Nanobody variants against quinol monooxygenase YgiN

The target is quinol monooxygenase YgiN from Pseudomonadota.

Target sequence: MFVVTVSIEVNAGQVDAFLPLMLQNARASLSSEPGCRQFDVYTNPERPEAVFLFEVYDSAAAFDAHLSSDHFKQFDRVTAEMIASKQVETFTEVQG

Starting nanobody sequence: QVQLVESGGGLVQAGGSLRLSCAVSGRNVNSRAVGWFRQAPGKEREFVATIRLIGDKTLYADSVKGRFTISRDTAKNMVFLQMNSLKIEDTALYYCAVVSPGLTGGGVSTDDVYYWGQGTQVTVSS

Backbone model:
Amino acid sequence: MFVVTVSIEVNAGQVDAFLPLMLQNARASLSSEPGCRQFDVYTNPERPEAVFLFEVYDSAAAFDAHLSSDHFKQFDRVTAEMIASKQVETFTEVQG
Amino acid sequence: QVQLVESGGGLVQAGGSLRLSCAVSGRNVNSRAVGWFRQAPGKEREFVATIRLIGDKTLYADSVKGRFTISRDTAKNMVFLQMNSLKIEDTALYYCAVVSPGLTGGGVSTDDVYYWGQGTQVTVSS
């Protein structure tokens, strides 16, 4: 398994417009990408601009497929100016 | 907000080498890719090379594979294009660009570019 975490700070006042776009991307990822196992979207009521993603893919190649998909490219382009900061981290499962 | 400053262009003889640099700053660049495009006189802007900033995955145009190498220095927020075995047909205005991080397929379209640099001239003489 290949795990991706994403920490997003959305511009003040733009969260209500951002979240539907993110949920649309999450649903498309789960329905259209055979290698996307999980795509969860989280908020924190005490930090209203914070959005956290927990994503699980079959492999690094499956994550590459996600980044190349039409739904991700559309999401990324439409939301480009709504995001104040974004941190992406990747993790490989430890077998044992 | 995003700034791209190219440098390192100049005049070089065919067979020679040149290194282009791009200083990249601004919001959310590290979740994307940085690439180089070029435009020769009378031609359309074409893809040269790109590096995805998550995991440093690279893609090259077929015309430059084996001769050009894209790389980065994370600490300095710099992206480099090392150009070896230069040919007269490599003469062009070279642009640094912030692009979509998707790197599967035959190249990167100009439609995938979010921000362009000003360009730096590379002239290869015989």

All structures here are computed rather than measured, so every effect on binding is a prediction.

Variant R27F, modelled against the target, shows a large loss in predicted affinity relative to the starting design, our first baseline. Arg27, in the binder's CDR1, hydrogen bonds to target Asn11 and the backbone of target Ile83. Phenylalanine can donate neither bond, which may be why the variant cannot be placed reliably on the target. The baseline keeps Arg27.

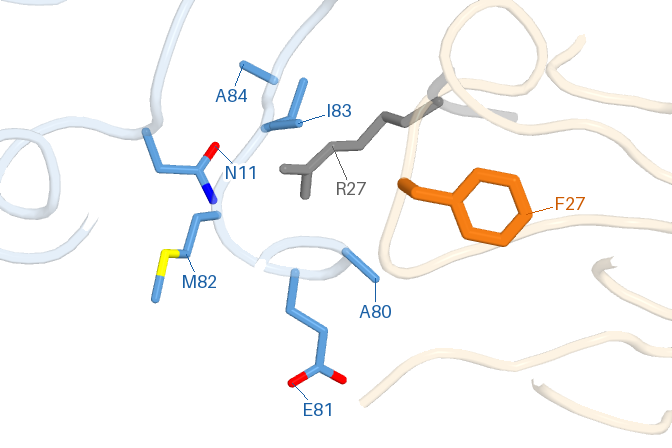
R27F is shown near target Asn11, Ile83 and Ala84, with the old side chain gray, the new one orange and target residues blue. In every panel, a dashed line is a polar contact in that particular model; a bond that most other predictions lack is treated as absent in the text.

On a quick computational pass, S31D/R32K/G55L/T58I seems to help binding. In CDR1, Asp31 lies against target Lys86 as serine did and adds a salt bridge to it, while Lys32 preserves arginine's salt bridge to target Asp76. Each also sits near a like charge, the other's partner. In CDR2, Leu55 grazes target Phe2, Phe63 and Thr90, where glycine made no lasting contact, and position 58 stays out of the interface. Binder Arg27 also settles against target Ala84. No single change can take the credit, and all four enter the baseline.

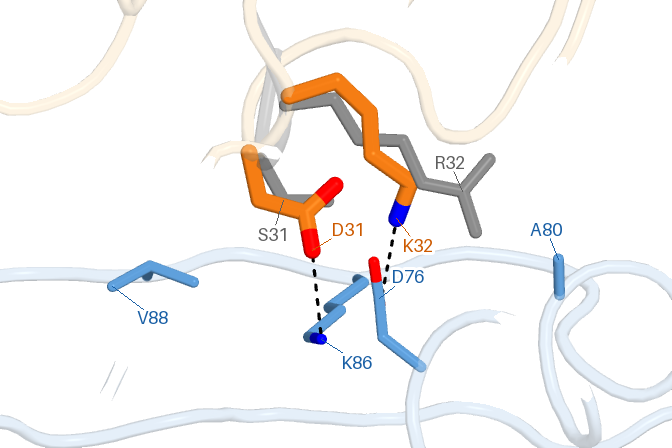
S31D and R32K are shown with target Asp76, Ala80, Lys86 and Val88.

For G102A, the computed result is tighter binding to the target. Gly102 in CDR3 only brushes target Leu67, Ser68 and Lys73, whereas alanine rests against Ser68 and Lys73. CDR2 also fits more closely, with Ile54 gaining target Phe63 and Leu67, and Leu55 gaining Phe63. The methyl group plausibly fills a small gap and may steady the loop. Ala102 joins the baseline.

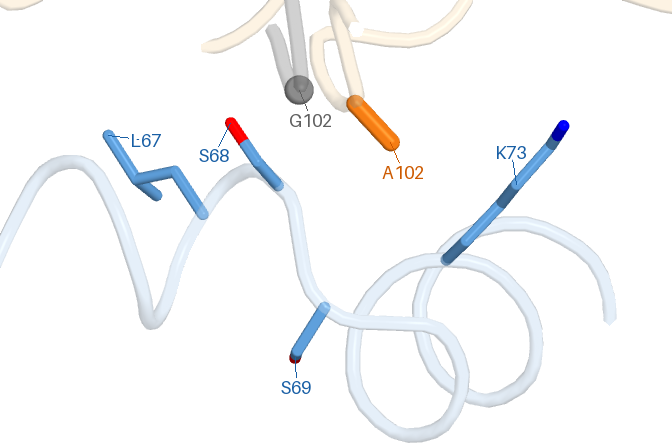
G102A is shown beside target Leu67, Ser68, Ser69 and Lys73.

Variant N28Q/K32S/S100W/A102R brings a large loss in predicted affinity. In the baseline's CDR1, Asn28 hydrogen bonds to the target backbone at Ile83 and Lys86, and Lys32 pairs with target Asp76. In CDR3, Ser100 and Ala102 both lie by target Lys73. The variant has no convincing placement, so its contacts cannot be read. Losing a salt bridge, or forcing bulk and positive charge next to Lys73, could be responsible, but the effects cannot be separated. None of the changes is kept.

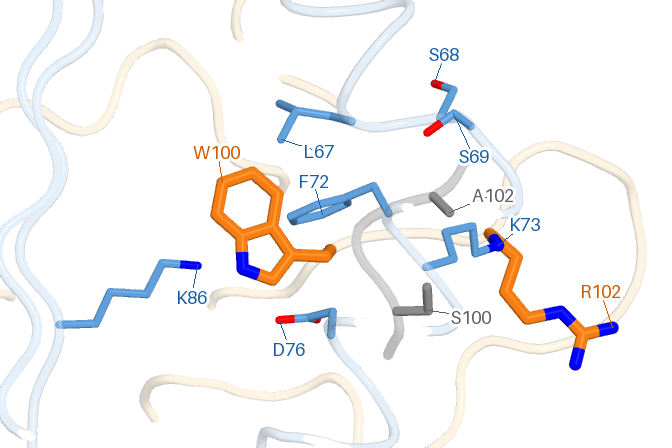
A102R and S100W are shown with target residues including Ser68, Phe72, Lys73 and Asp76.

A first look at R52N suggests that it hurts predicted binding badly. Arg52 in CDR2 forms a salt bridge with target Asp64 and lies along target Leu67. The shorter, neutral asparagine loses the bridge and hardly reaches Leu67. Binder Ile54 also comes off target Val88, and binder Pro101 off target Asp76, so the arginine may help seat both loops. The baseline is unchanged.

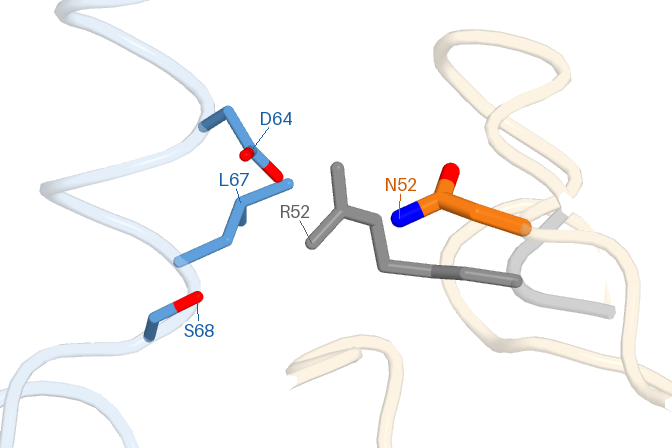
R52N is shown with target Asp64, Leu67 and Ser68.

Computed binding for R52F is much weaker than the baseline's. Phenylalanine retains the contact with target Leu67 but has no charge to offer target Asp64, and binder Ile54 loses its packing against target Phe63 and Leu67. Nonpolar contact alone appears insufficient at this position, and Arg52 stays.

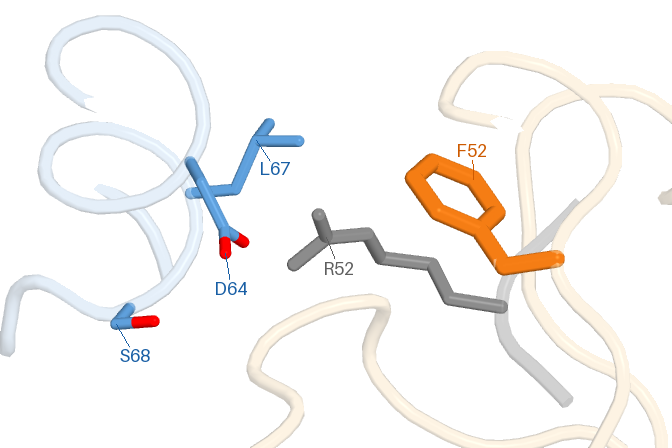
R52F is shown beside target Asp64, Leu67 and Ser68.

Variant D31S, set against the target, shows essentially no change in predicted affinity. Restoring the original CDR1 serine keeps the packing against target Lys86, while removing both the salt bridge to it and the like-charge approach to target Asp76. Attraction and repulsion may roughly cancel here, though a few contacts elsewhere shift too. The aspartate looks dispensable in this background, but with nothing gained the baseline keeps it.

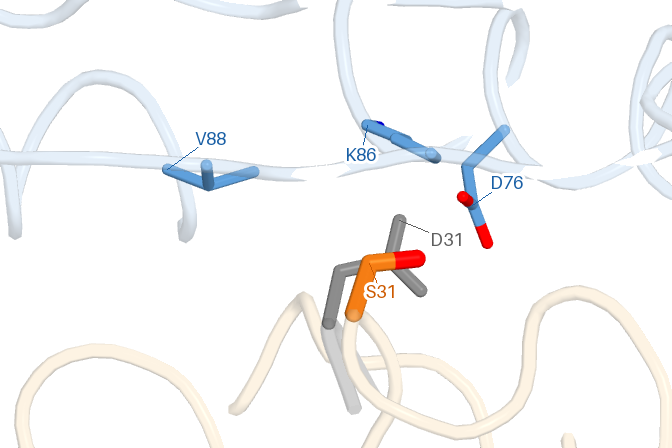
D31S is shown with target Asp76, Lys86 and Val88.

In the modelling, R52H seems to hurt binding severely, and no dependable complex emerges. Histidine is shorter than arginine and mostly uncharged at neutral pH, so it is probably another poor partner for target Asp64. The baseline again retains Arg52.

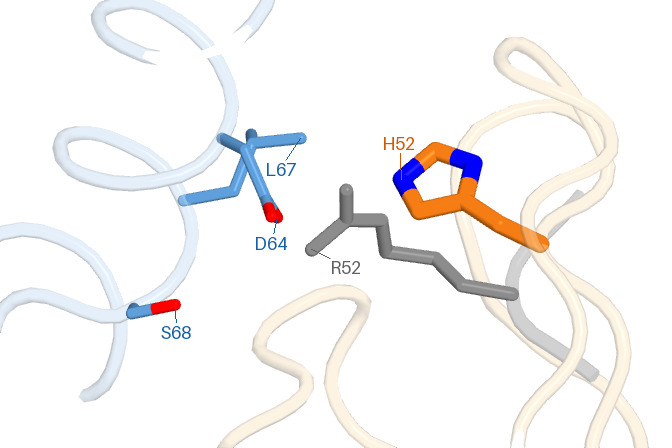
R52H is shown near target Asp64, Leu67 and Ser68.

The calculation for I54N/K57R/P101N/A102G gives far weaker binding. In the baseline's CDR2, Ile54 covers target Phe63, Leu67 and Val88, and Lys57 pairs with target Asp64. In CDR3, Pro101 rests against target Asp76, and Ala102 against target Ser68 and Lys73. The variant's position on the target is too uncertain to interpret. It makes two nonpolar residues polar and undoes the favorable alanine, but the blame cannot be apportioned, and all four changes are dropped.

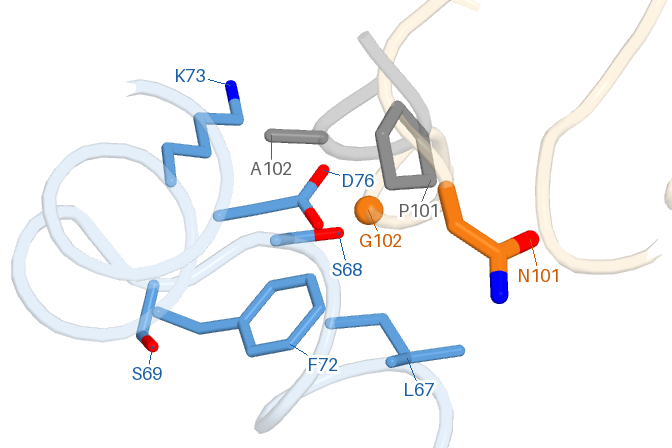
A102G and P101N are shown with target residues including Leu67, Ser68, Phe72, Lys73 and Asp76.

Variant Y114D comes out with a large loss in modelled affinity. Tyr114 in CDR3 hydrogen bonds to target Asp76 and leans against target Arg77. Aspartate gains a salt bridge to Arg77, but puts a negative charge close to Asp76. Other contacts rearrange, with binder Asp31 and Pro101 losing their packing against target Lys86 and Asp76, respectively. The new ion pair apparently cannot replace the ring and its hydroxyl, so Tyr114 stays.

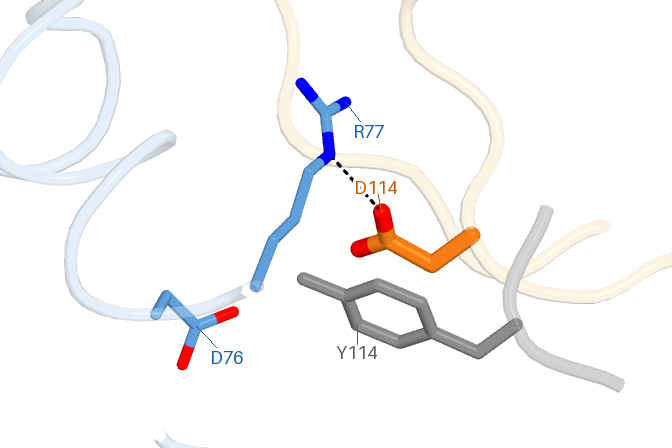
Y114D is shown with target Asp76 and Arg77.

A quick pass on I54Q predicts serious harm to binding. Isoleucine at this CDR2 position spans the hydrophobic patch of target Phe63, Leu67 and Val88, while glutamine holds only Val88. Binder Asn28 also loses its hold on target Ile83. A polar amide is probably a poor cover for so greasy a surface, and the baseline keeps Ile54.

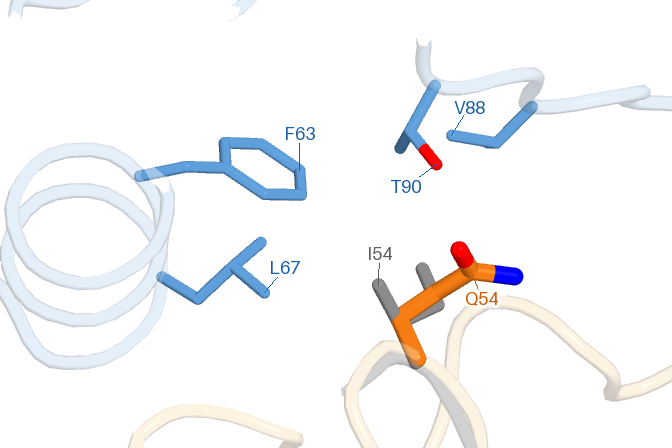
I54Q is shown against target Phe63, Leu67, Val88 and Thr90.

For P101W, computed binding is much weaker. The CDR3 proline's contact with target Asp76 gives way to tryptophan contacts with target Leu67, Phe72 and Val88. Meanwhile binder Ile54 loses target Phe63, and binder Asn28 loses target Ile83. The indole finds hydrophobic partners but may disturp its neighbors in doing so, and the loop may also miss proline's rigidity. Pro101 is retained.

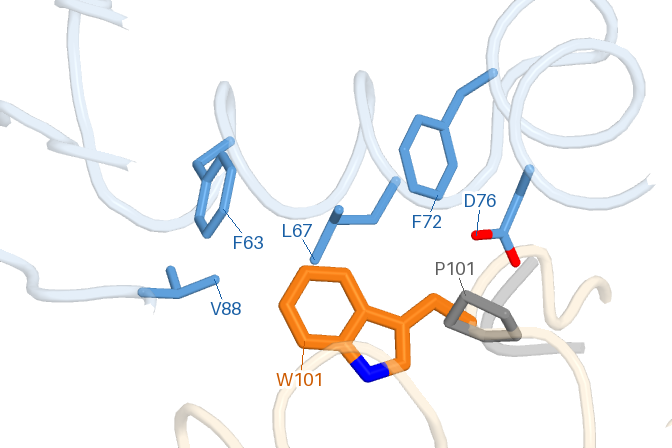
P101W is shown with target Phe63, Leu67, Phe72, Asp76 and Val88.

Variant Y114S, assessed against the target, gives a steep drop in predicted affinity. Serine makes no persistent contact, giving up both the hydrogen bond to target Asp76 and the packing against target Arg77. Binder Ile54 and Pro101 lose some packing too. Since a neutral replacement also fares badly, charge repulsion is unlikely to be the whole explanation for Y114D, and the missing tyrosine is the likelier common cause. The baseline stands.

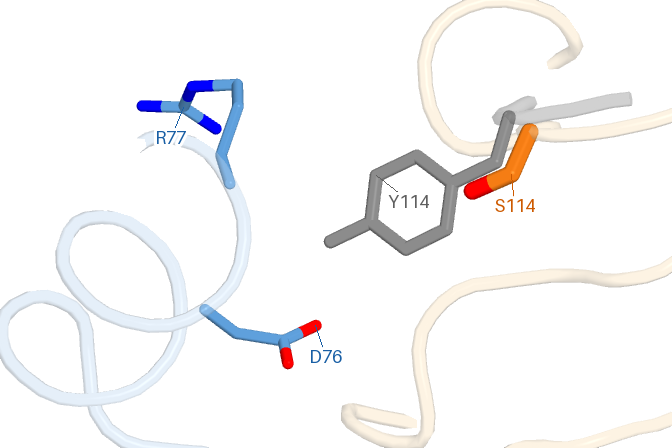
Y114S is shown beside target Asp76 and Arg77.

As modelled, R52S seems to hurt binding greatly. Serine engages neither target Asp64 nor target Leu67, and binder Pro101 shifts its contact from target Asp76 to Leu67. Together with asparagine, phenylalanine and histidine, this suggests that the position needs both reach and positive charge. Arg52 remains in the baseline.

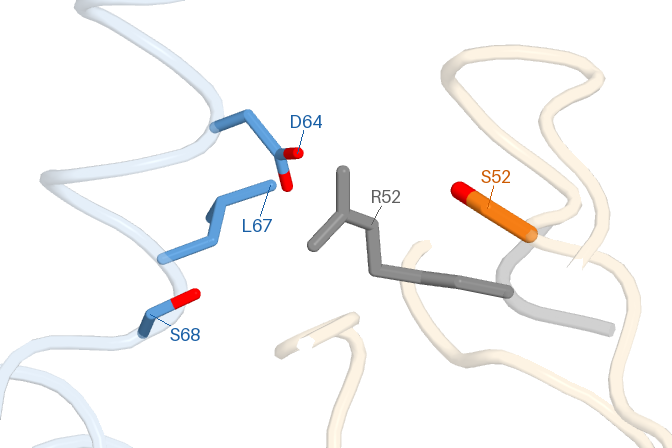
R52S is shown with target Asp64, Leu67 and Ser68.

The computed outcome for D31F/A102K/D112E/Y114I is far weaker binding, with no trustworthy arrangement of the complex. In the baseline, CDR3 Asp112 forms salt bridges with target Lys73 and Arg77, a geometry the longer glutamate might upset. The variant also replaces Asp31 by target Lys86, puts a lysine where Ala102 meets target Lys73, and removes Tyr114. The single changes at position 114 make that removal a reasonable suspect, though any of the four could contribute. None is carried forward.

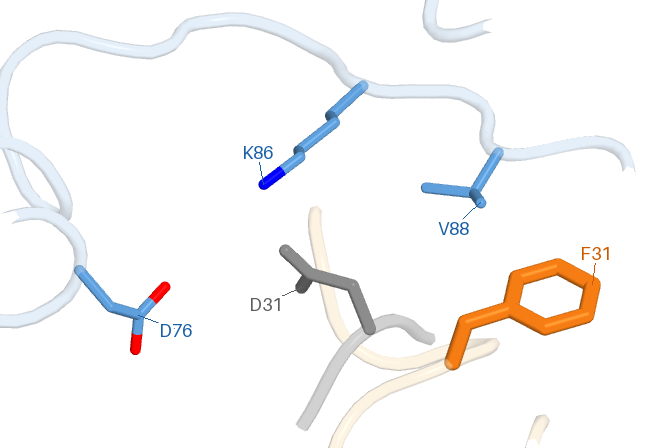
D31F is shown near target Asp76, Lys86 and Val88, with the variant laid onto the baseline's pose.

Variant Y115I, modelled against the target, shows a gain in predicted affinity. Tyr115 in CDR3 hydrogen bonds to target Glu81, whereas isoleucine has no stable contact with the target. Elsewhere, binder Leu55 gains packing against target Phe2, while binder Asn28 loses target Ile83 and binder Arg52 loses target Leu67. These contacts do not readily explain the improvement. Ile115 enters the baseline.

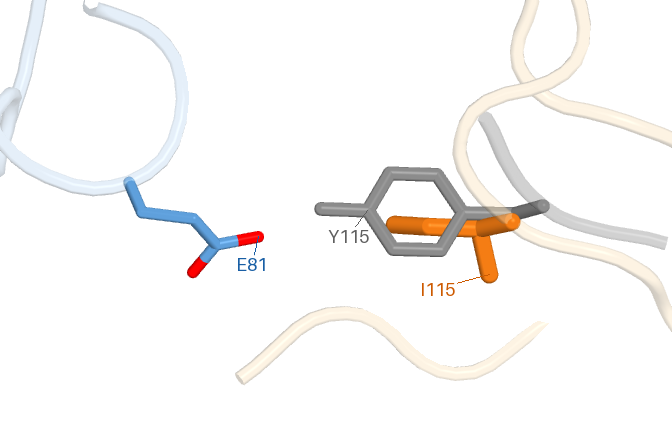
Y115I is shown with target Glu81.

The best design overall is therefore S31D/R32K/G55L/T58I/G102A/Y115I. It is predicted to bind far better than the starting nanobody, and its interface is modelled with confidence.

Final sequence: QVQLVESGGGLVQAGGSLRLSCAVSGRNVNDKAVGWFRQAPGKEREFVATIRLILDKILYADSVKGRFTISRDTAKNMVFLQMNSLKIEDTALYYCAVVSPALTGGGVSTDDVYIWGQGTQVTVSS

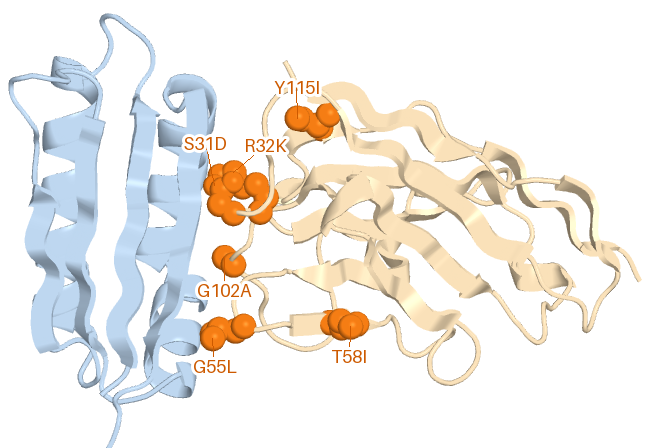
The whole final complex is shown with the target pale blue, the binder pale orange and the side chains that differ from the start as orange spheres.

The predictions favor a binder that covers the target's hydrophobic patch and matches the charges around it. In CDR2, that means nonpolar Ile54 over target Phe63, Leu67 and Val88, and long, positive Arg52 paired with target Asp64. Binder Leu55 extends the cover to target Phe2, and binder Lys57 also pairs with Asp64, though neither is tested alone. In CDR3, they favor compact Pro101 against target Phe72 and Asp76, a small alanine at 102 against target Lys73, and Tyr114 with its hydrogen bond to target Asp76 and packing against target Arg77. Acidic binder Asp112 complements Lys73 and Arg77, while position 115 does better with isoleucine than tyrosine despite giving up a hydrogen bond.

In CDR1, the models favor Arg27 as a donor to the target backbone at Ile83. Binder Lys32 supplies a positive partner for target Asp76, and position 31 accepts serine or aspartate. The changes they disfavor are phenylalanine at 27, uncharged residues at 52, a polar side chain at 54, a bulky tryptophan at 101 and small replacements for Tyr114, even where the new residue makes an attractive contact of its own.